Mutational analysis of a nanobody designed against an OB domain-containing protein

Target, an OB domain-containing protein or one domain of it: MRAYLEGVHMNDRIFYKEKSLKEVDVEKDDRIKVLGTIVNLDYENSSFDIDDSSGRTTVIVKNSELMKGLKLGQFVRVFGRVVPYEGGFEIIADLIQDMNNLNKEILKEYLELKKSLKA

Starting nanobody: QVQLVESGGGLVQAGGSLRLSCTASGRTIKYYSMAWFRQAPGKERDRVSAISVFGDIIWYHDSVKGRFTISRDNAKNTVYLQMNSLKPEDTAVYYCAAARGARIFFRNVYSYWGQGTQVTVSS

Folding the sequences together gives this model.
């Protein structure tokens, strides 16, 4: 029997609350999703900084191979867990989505989902 | 104000096993990333293994991968290093280290250190 720690179906079992970085409450928030721009890459330490105009924080990337696909200035959505750190917080990423070339199909899907949640 | 105490070191023959423990006091290690370092005589201290706050990120130095296993038990405020298939090259003082937050890959973030425990592997 093989057992190892690995990312699993995040959307099937786990809810991530949409937050801006300024809105994060380290005492109440656990799993969040944040939309922002990569403004600093640290390949040696498997991390980057995300900036969403309201704030900036460090994102820890679990699988360092994923760092090779990240670029400075890339627009991303990070699904992750909040960790208290020195008067603020960091995020351990569960999933990083490339949003840099958000196309019309993705935008339409998002808008339709918003409408259905109001219905 | 985290104080770390290592135990479980000693003399063991090549091919043998040891389990190191690092018990913290003063504060819970719940929000700390933990690591084991080792230092052989005349060499610089080198990181052996690390484990993140949630235990979901684990790192091993290539020289110990497959032989050593790091784990944590937050209820006992303790981190373990199970060392199997020990080699003479594993002889060193082993140190437990703690860093607040999630920065498991950062080598220079560890603020709290134990006094170390000697591991000696004889031929």
């Amino acid at each position: 029997m093989r057992a190892y720690l690995e990312g699993v179906h995040m959307n099937d079992r786990i809810f991530y609350k949409e937050k801006s970085l300024k809105e994060v409450d380290v005492e109440k928030d656990d799993r969040i999703k944040v939309l922002g721009t990569i403004v600093n890459l640290d390949y040696e330490n498997s991390s980057f900084d995300i900036d969403d105009s309201s704030g900036r924080t460090t994102v820890i990337v679990k699988n360092s191979e994923l760092m090779k696909g990240l670029k400075l200035g890339q627009f991303v959505r990070v699904f992750g867990r909040v960790v208290p750190y020195e008067g603020g917080f960091e995020i351990i990423a569960d999933l990083i989505q490339d949003m840099n070339n958000l196309n019309k199909e993705i935008l339409k899907e998002y808008l339709e989902l918003k409408k259905s949640l109001k219905a | 104000q985290v104080q770390l105490v290592e135990s479980g070191g000693g003399l063991v023959q090549a091919g043998g096993s040891l389990r190191l423990s690092c018990t913290a006091s003063g504060r819970t290690i719940k929000y700390y990333s933990m690591a084991w370092f080792r230092q052989a005589p005349g060499k610089e201290r080198d990181r052996v293994s690390a484990i993140s706050v949630f235990g979901d990120i684990i790192w091993y130095h290539d020289s110990v991968k497959g032989r050593f296993t790091i784990s944590r038990d937050n209820a006992k405020n303790t981190v373990y290093l199970q060392m199997n298939s020990l080699k003479p090259e594993d002889t060193a003082v082993y140190y437990c280290a703690a860093a607040r937050g999630a920065r498991i890959f950062f080598r220079n973030v560890y603020s709290y250190w134990g006094q170390g425990t000697q591991v000696t592997v004889s031929s």

The site comprised target strand residues S46, T58, I60, V61, R81, V82, V83, P84, E90, I92 and D94, and target loop residues E44, N45, K62 and Y85. All structures and outcomes were computed, and none was verified experimentally. Numbering is sequential along each chain, not by an antibody scheme, and residues not marked as the target's belong to the nanobody. Each mutant was compared with its parent sequence, the best design so far, and replaced it only where stated.

R103->Y replaced a CDR3 arginine that hydrogen-bonded to target T58, lay against target Y85 and formed a salt bridge with target E90. The predicted verdict was that binding worsened. The tyrosine could not be placed reliably, but being neutral it could not have kept the salt bridge, a likely cause of the loss.

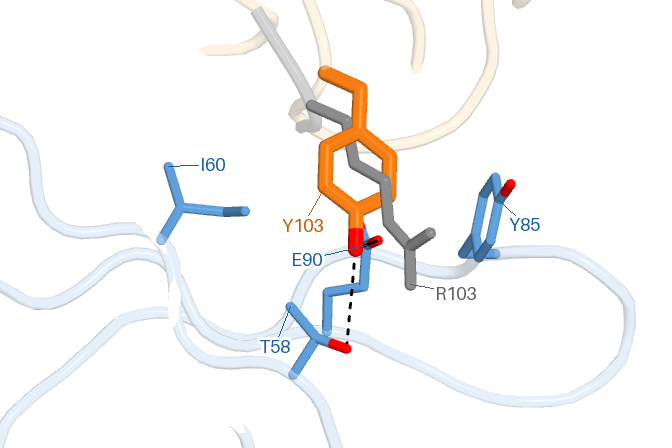
R103->Y, with the old side chain gray, the new one orange and target T58, I60, Y85 and E90 blue. Each close-up shows one of several predicted models, with close polar atoms joined by dashes; a bond that most other predictions lack is treated as absent in the text.

I57->V shortened a CDR2 isoleucine resting against target K62. The computed effect on binding was neutral. The valine's position was uncertain, although the result suggested that a slightly smaller, still beta-branched side chain sufficed.

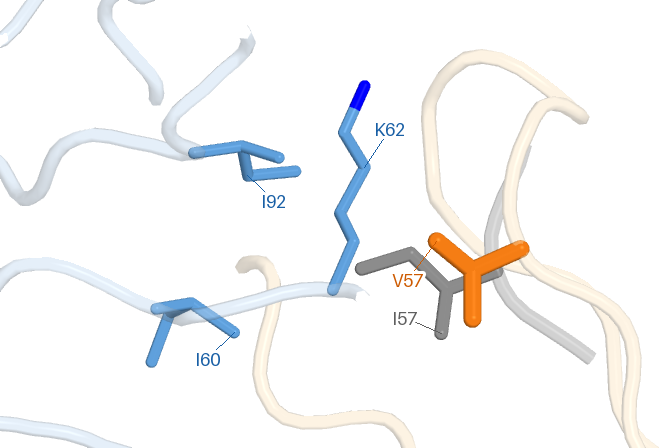
I57->V beside target I60, K62 and I92.

R103->L + F106->L + R107->Y altered CDR3, where R103 paired with target E90, F106 touched target N45 and R107 had no lasting contact. Against the parent sequence, its predicted binding was judged worse. No dependable pose emerged. Removal of the salt bridge was again plausible as a cause, but the mutations could not be separated.

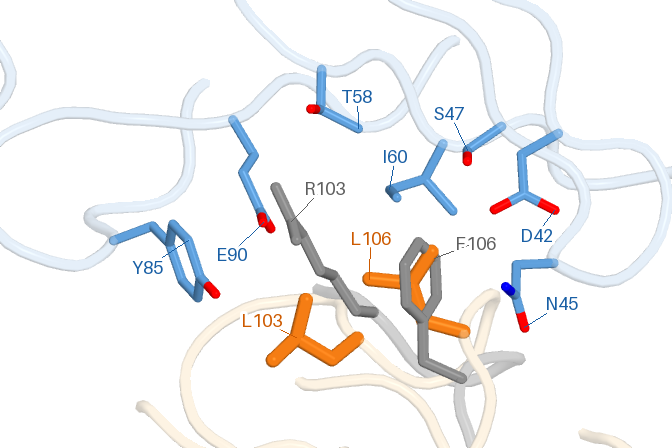
R103->L and F106->L, overlaid on the parent's pose, near target N45, T58, Y85 and E90.

I57->Y put an aromatic ring in place of the isoleucine beside target K62. With it applied, binding was expected to weaken. The new contacts were unresolved; the ring may have been too bulky for a space that accepted isoleucine and valine.

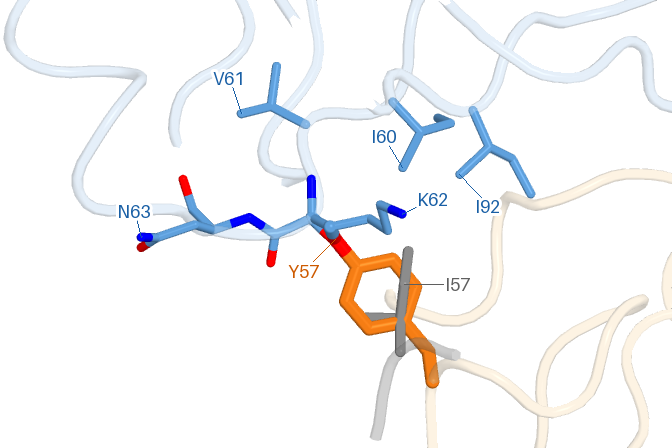
I57->Y near target I60, V61, K62 and I92.

A102->S + F106->T made two CDR3 residues polar. A102 had sat against target V83 and I92, its backbone hydrogen-bonded to target E90, while F106 had met target N45. This mutant was predicted to bind much like the parent sequence. S102 kept the backbone bond and the contact with target I92 but not V83, T106 only grazed target N45, and R103 no longer lay closely against target E90. These losses were apparently tolerated or offset.

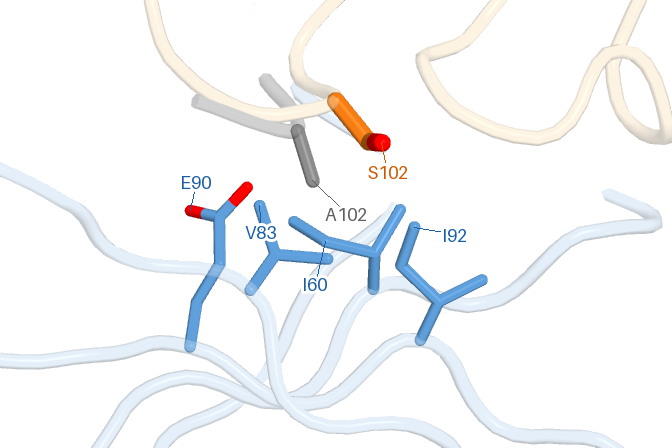
A102->S among target I60, V83, E90 and I92.

V53->P exchanged a CDR2 valine in contact with target V83. After this mutation, the nanobody showed a large gain in predicted affinity, and the mutant became the parent sequence. P53 only brushed target V83 and I92, while Y31 in CDR1 gained contact with target V83. Such modest changes hardly explained the gain; proline, which restricts backbone rotation, may have held CDR2 in a shape suited to this hydrophobic patch.

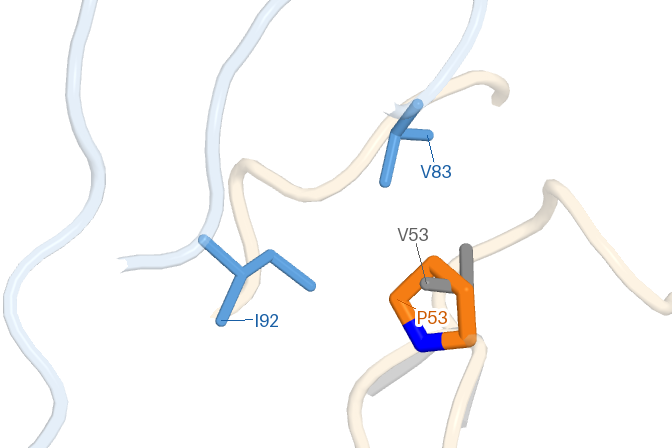
V53->P beside target V83 and I92.

I57->Q substituted an amide for the isoleucine, which now touched both target K62 and I92. The computed verdict was that binding worsened greatly. Glutamine had no reliable placement, but its flexible, polar side chain probably suited target I92 and the hydrocarbon stem of target K62 poorly.

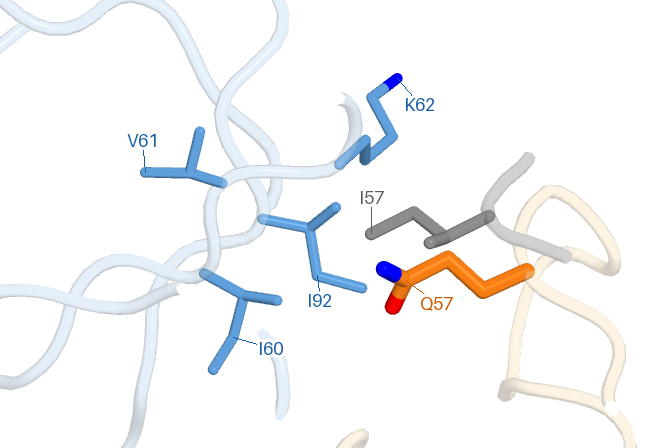
I57->Q near target I60, V61, K62 and I92.

I57->L + R100->F changed the same isoleucine, set against target K62 and I92, and a CDR3 arginine that skimmed target Y85. The effect on predicted binding was negative. F100 settled against target P84 and Y85, but L57 lost target I92 and Y31 lost target V83. The added aromatic contact seemingly did not compensate for a looser fit on the hydrophobic patch, though neither mutation was tested alone.

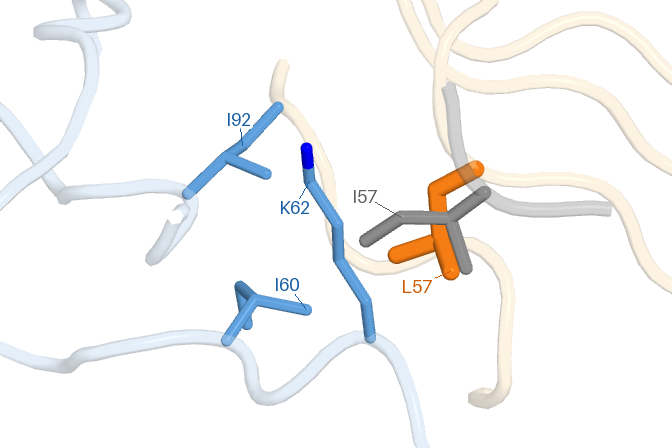
I57->L beside target I60, K62 and I92.

R100->S removed the charge and most of the length of the arginine at the edge of target Y85. Its modelled binding was judged equivalent to that of the parent sequence. Serine made similarly faint contact, suggesting that the arginine contributed little.

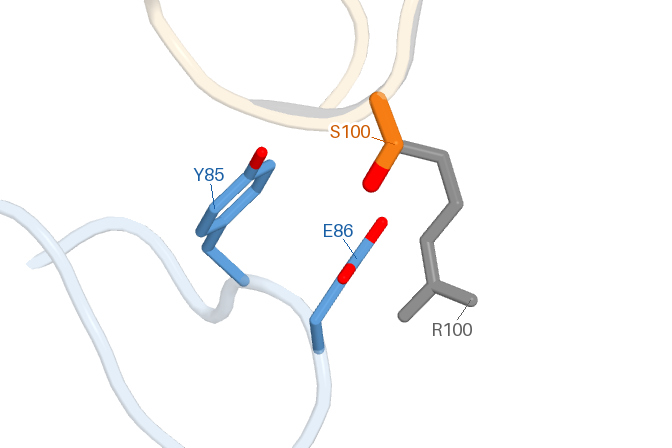
R100->S near target Y85 and E86.

Y31->W + S52->T + F54->A spanned CDR1 and CDR2. Y31 had lain on target V83 and P84, S52 had just reached target I92, and F54 had covered target R81, V83 and I92. With these applied, binding was expected to weaken sharply. No trustworthy pose was obtained. Loss of the F54 ring from the hydrophobic patch was a likely cause, although crowding by either enlarged residue remained possible.

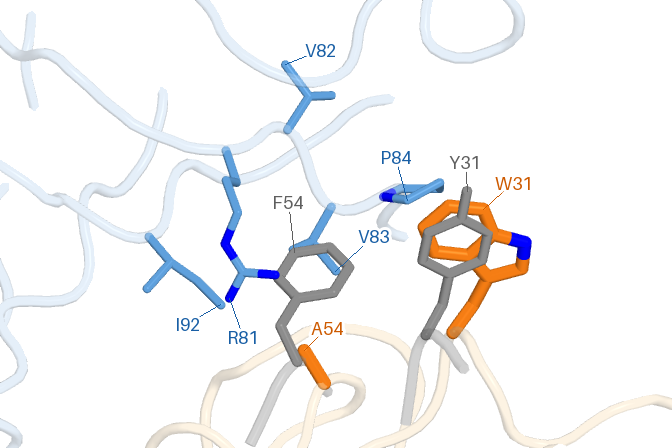
Y31->W and F54->A with target R81, V83, P84 and I92.

Y32->A + F106->W truncated a CDR1 tyrosine lacking stable target contact and enlarged the ring beside target N45. This mutant was predicted to bind far more loosely. W106 reached target E44 and N45, A32 remained out of contact, and R103 came away from target Y85. The indole may have displaced CDR3, or Y32 may have supported the loops from within.

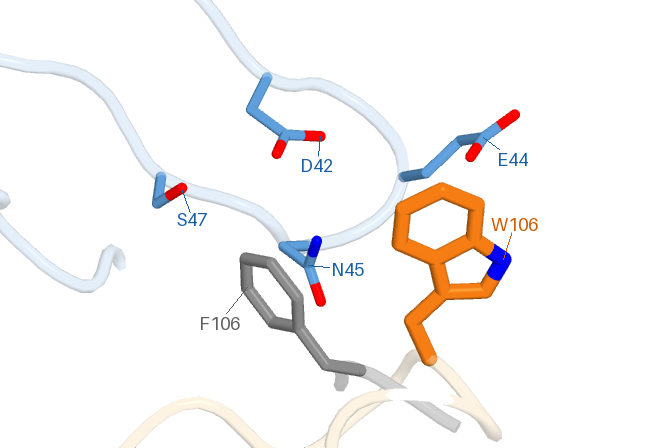
F106->W near target D42, E44, N45 and S47.

Y31->F + S33->V + F106->H changed the tyrosine on target V83 and P84, a CDR1 serine without regular contact, and the phenylalanine against target N45. Afterwards the nanobody showed a gain in computed affinity, and all three mutations entered the parent sequence. F31 kept the tyrosine's contacts, V33 stayed off the target, and H106 added a hydrogen bond while still resting on target N45. A polar ring plausibly suited that amide, and phenylalanine the nonpolar patch, but no single mutation could be credited.

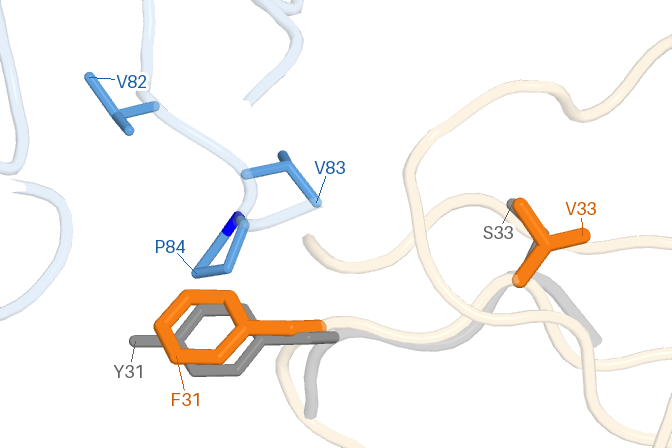
Y31->F and S33->V with target V82, V83 and P84.

A99->K + V109->G replaced two CDR3 residues that made no consistent contact with the target. The predicted verdict was that binding improved, and both were carried forward. Neither new residue engaged the target, so contacts did not explain the result; an indirect effect on loop shape was possible.

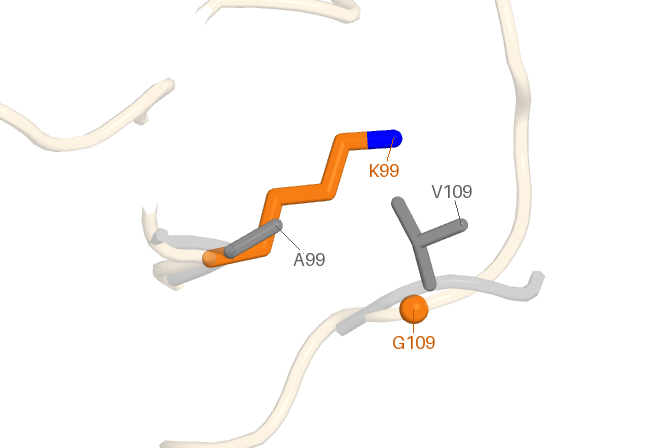
A99->K and V109->G, with no target residue close enough to be drawn.

A102->I + F105->Q enlarged the alanine on target V83 and I92 and replaced a CDR3 phenylalanine lying against target N45 and S46. The modelled effect on binding was strongly negative. Neither residue could be positioned with confidence. Isoleucine may have overfilled a space that admitted alanine and serine, and glutamine may have been a poor substitute for the ring.

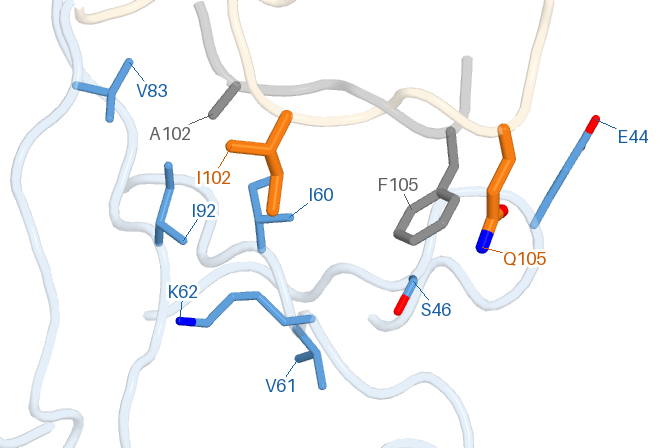
A102->I and F105->Q near target S46, I60, V83 and I92.

F105->L changed only the ring against target N45 and S46. Compared with the parent sequence, its predicted binding was judged worse. Leucine retained target N45 but lost S46, suggesting that the longer, flat ring was needed to span both.

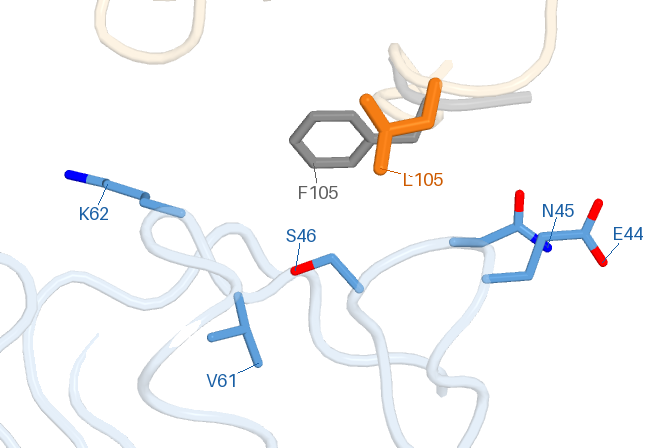
F105->L beside target E44, N45 and S46.

D56->E + F105->I lengthened a CDR2 aspartate, salt-bridged to target K62 and close to the like-charged target D94, and again replaced the ring on target N45 and S46. With both applied, binding was expected to weaken greatly. E56 kept the same charge pairings, I105 lost target S46, and H106 no longer rested on target N45. Disrupted CDR3 packing was a likely cause, although a cost from glutamate could not be excluded.

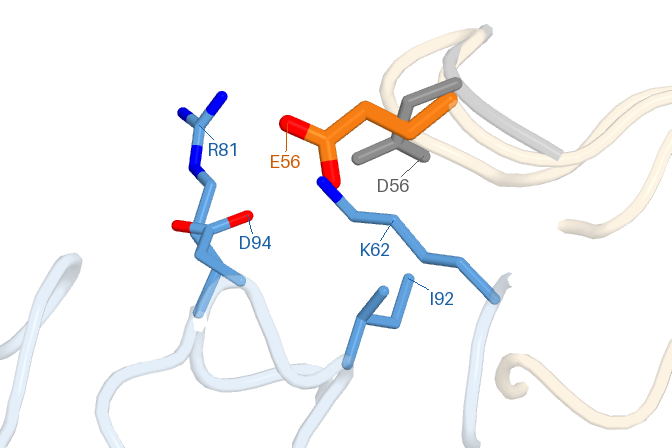
D56->E with target K62, R81, I92 and D94.

The best design carried Y31->F + S33->V + V53->P + A99->K + F106->H + V109->G. Its interface was modelled with confidence, and it was predicted to bind far better than the starting nanobody.

Final nanobody: QVQLVESGGGLVQAGGSLRLSCTASGRTIKFYVMAWFRQAPGKERDRVSAISPFGDIIWYHDSVKGRFTISRDNAKNTVYLQMNSLKPEDTAVYYCAAKRGARIFHRNGYSYWGQGTQVTVSS

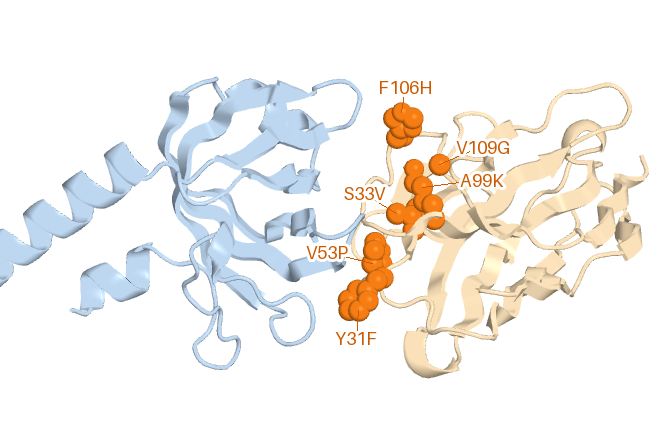
The final complex, with the target pale blue, the nanobody pale orange and side chains differing from the start as orange spheres.

Overall, the predictions favored nonpolar cover over target V83, P84 and I92, supplied by rings at nanobody positions 31 and 54, a small residue at 102 and proline at 53, the only mutation to help on its own. Around this patch they favored R103 paired with target E90, a beta-branched aliphatic residue at 57 against target K62, and F105 across target N45 and S46. The best design also kept the salt bridge from D56 to target K62. Histidine at 106, facing target N45, was favored only together with F31 and V33, and the noncontacting K99 and G109 only as a pair. The predictions disfavored neutral replacements for R103, bulky or polar residues at 57 and loss of the ring at 105. Less certainly, because each came with other mutations, they also argued against alanine at 32 or 54, isoleucine at 102 and tryptophan at 106.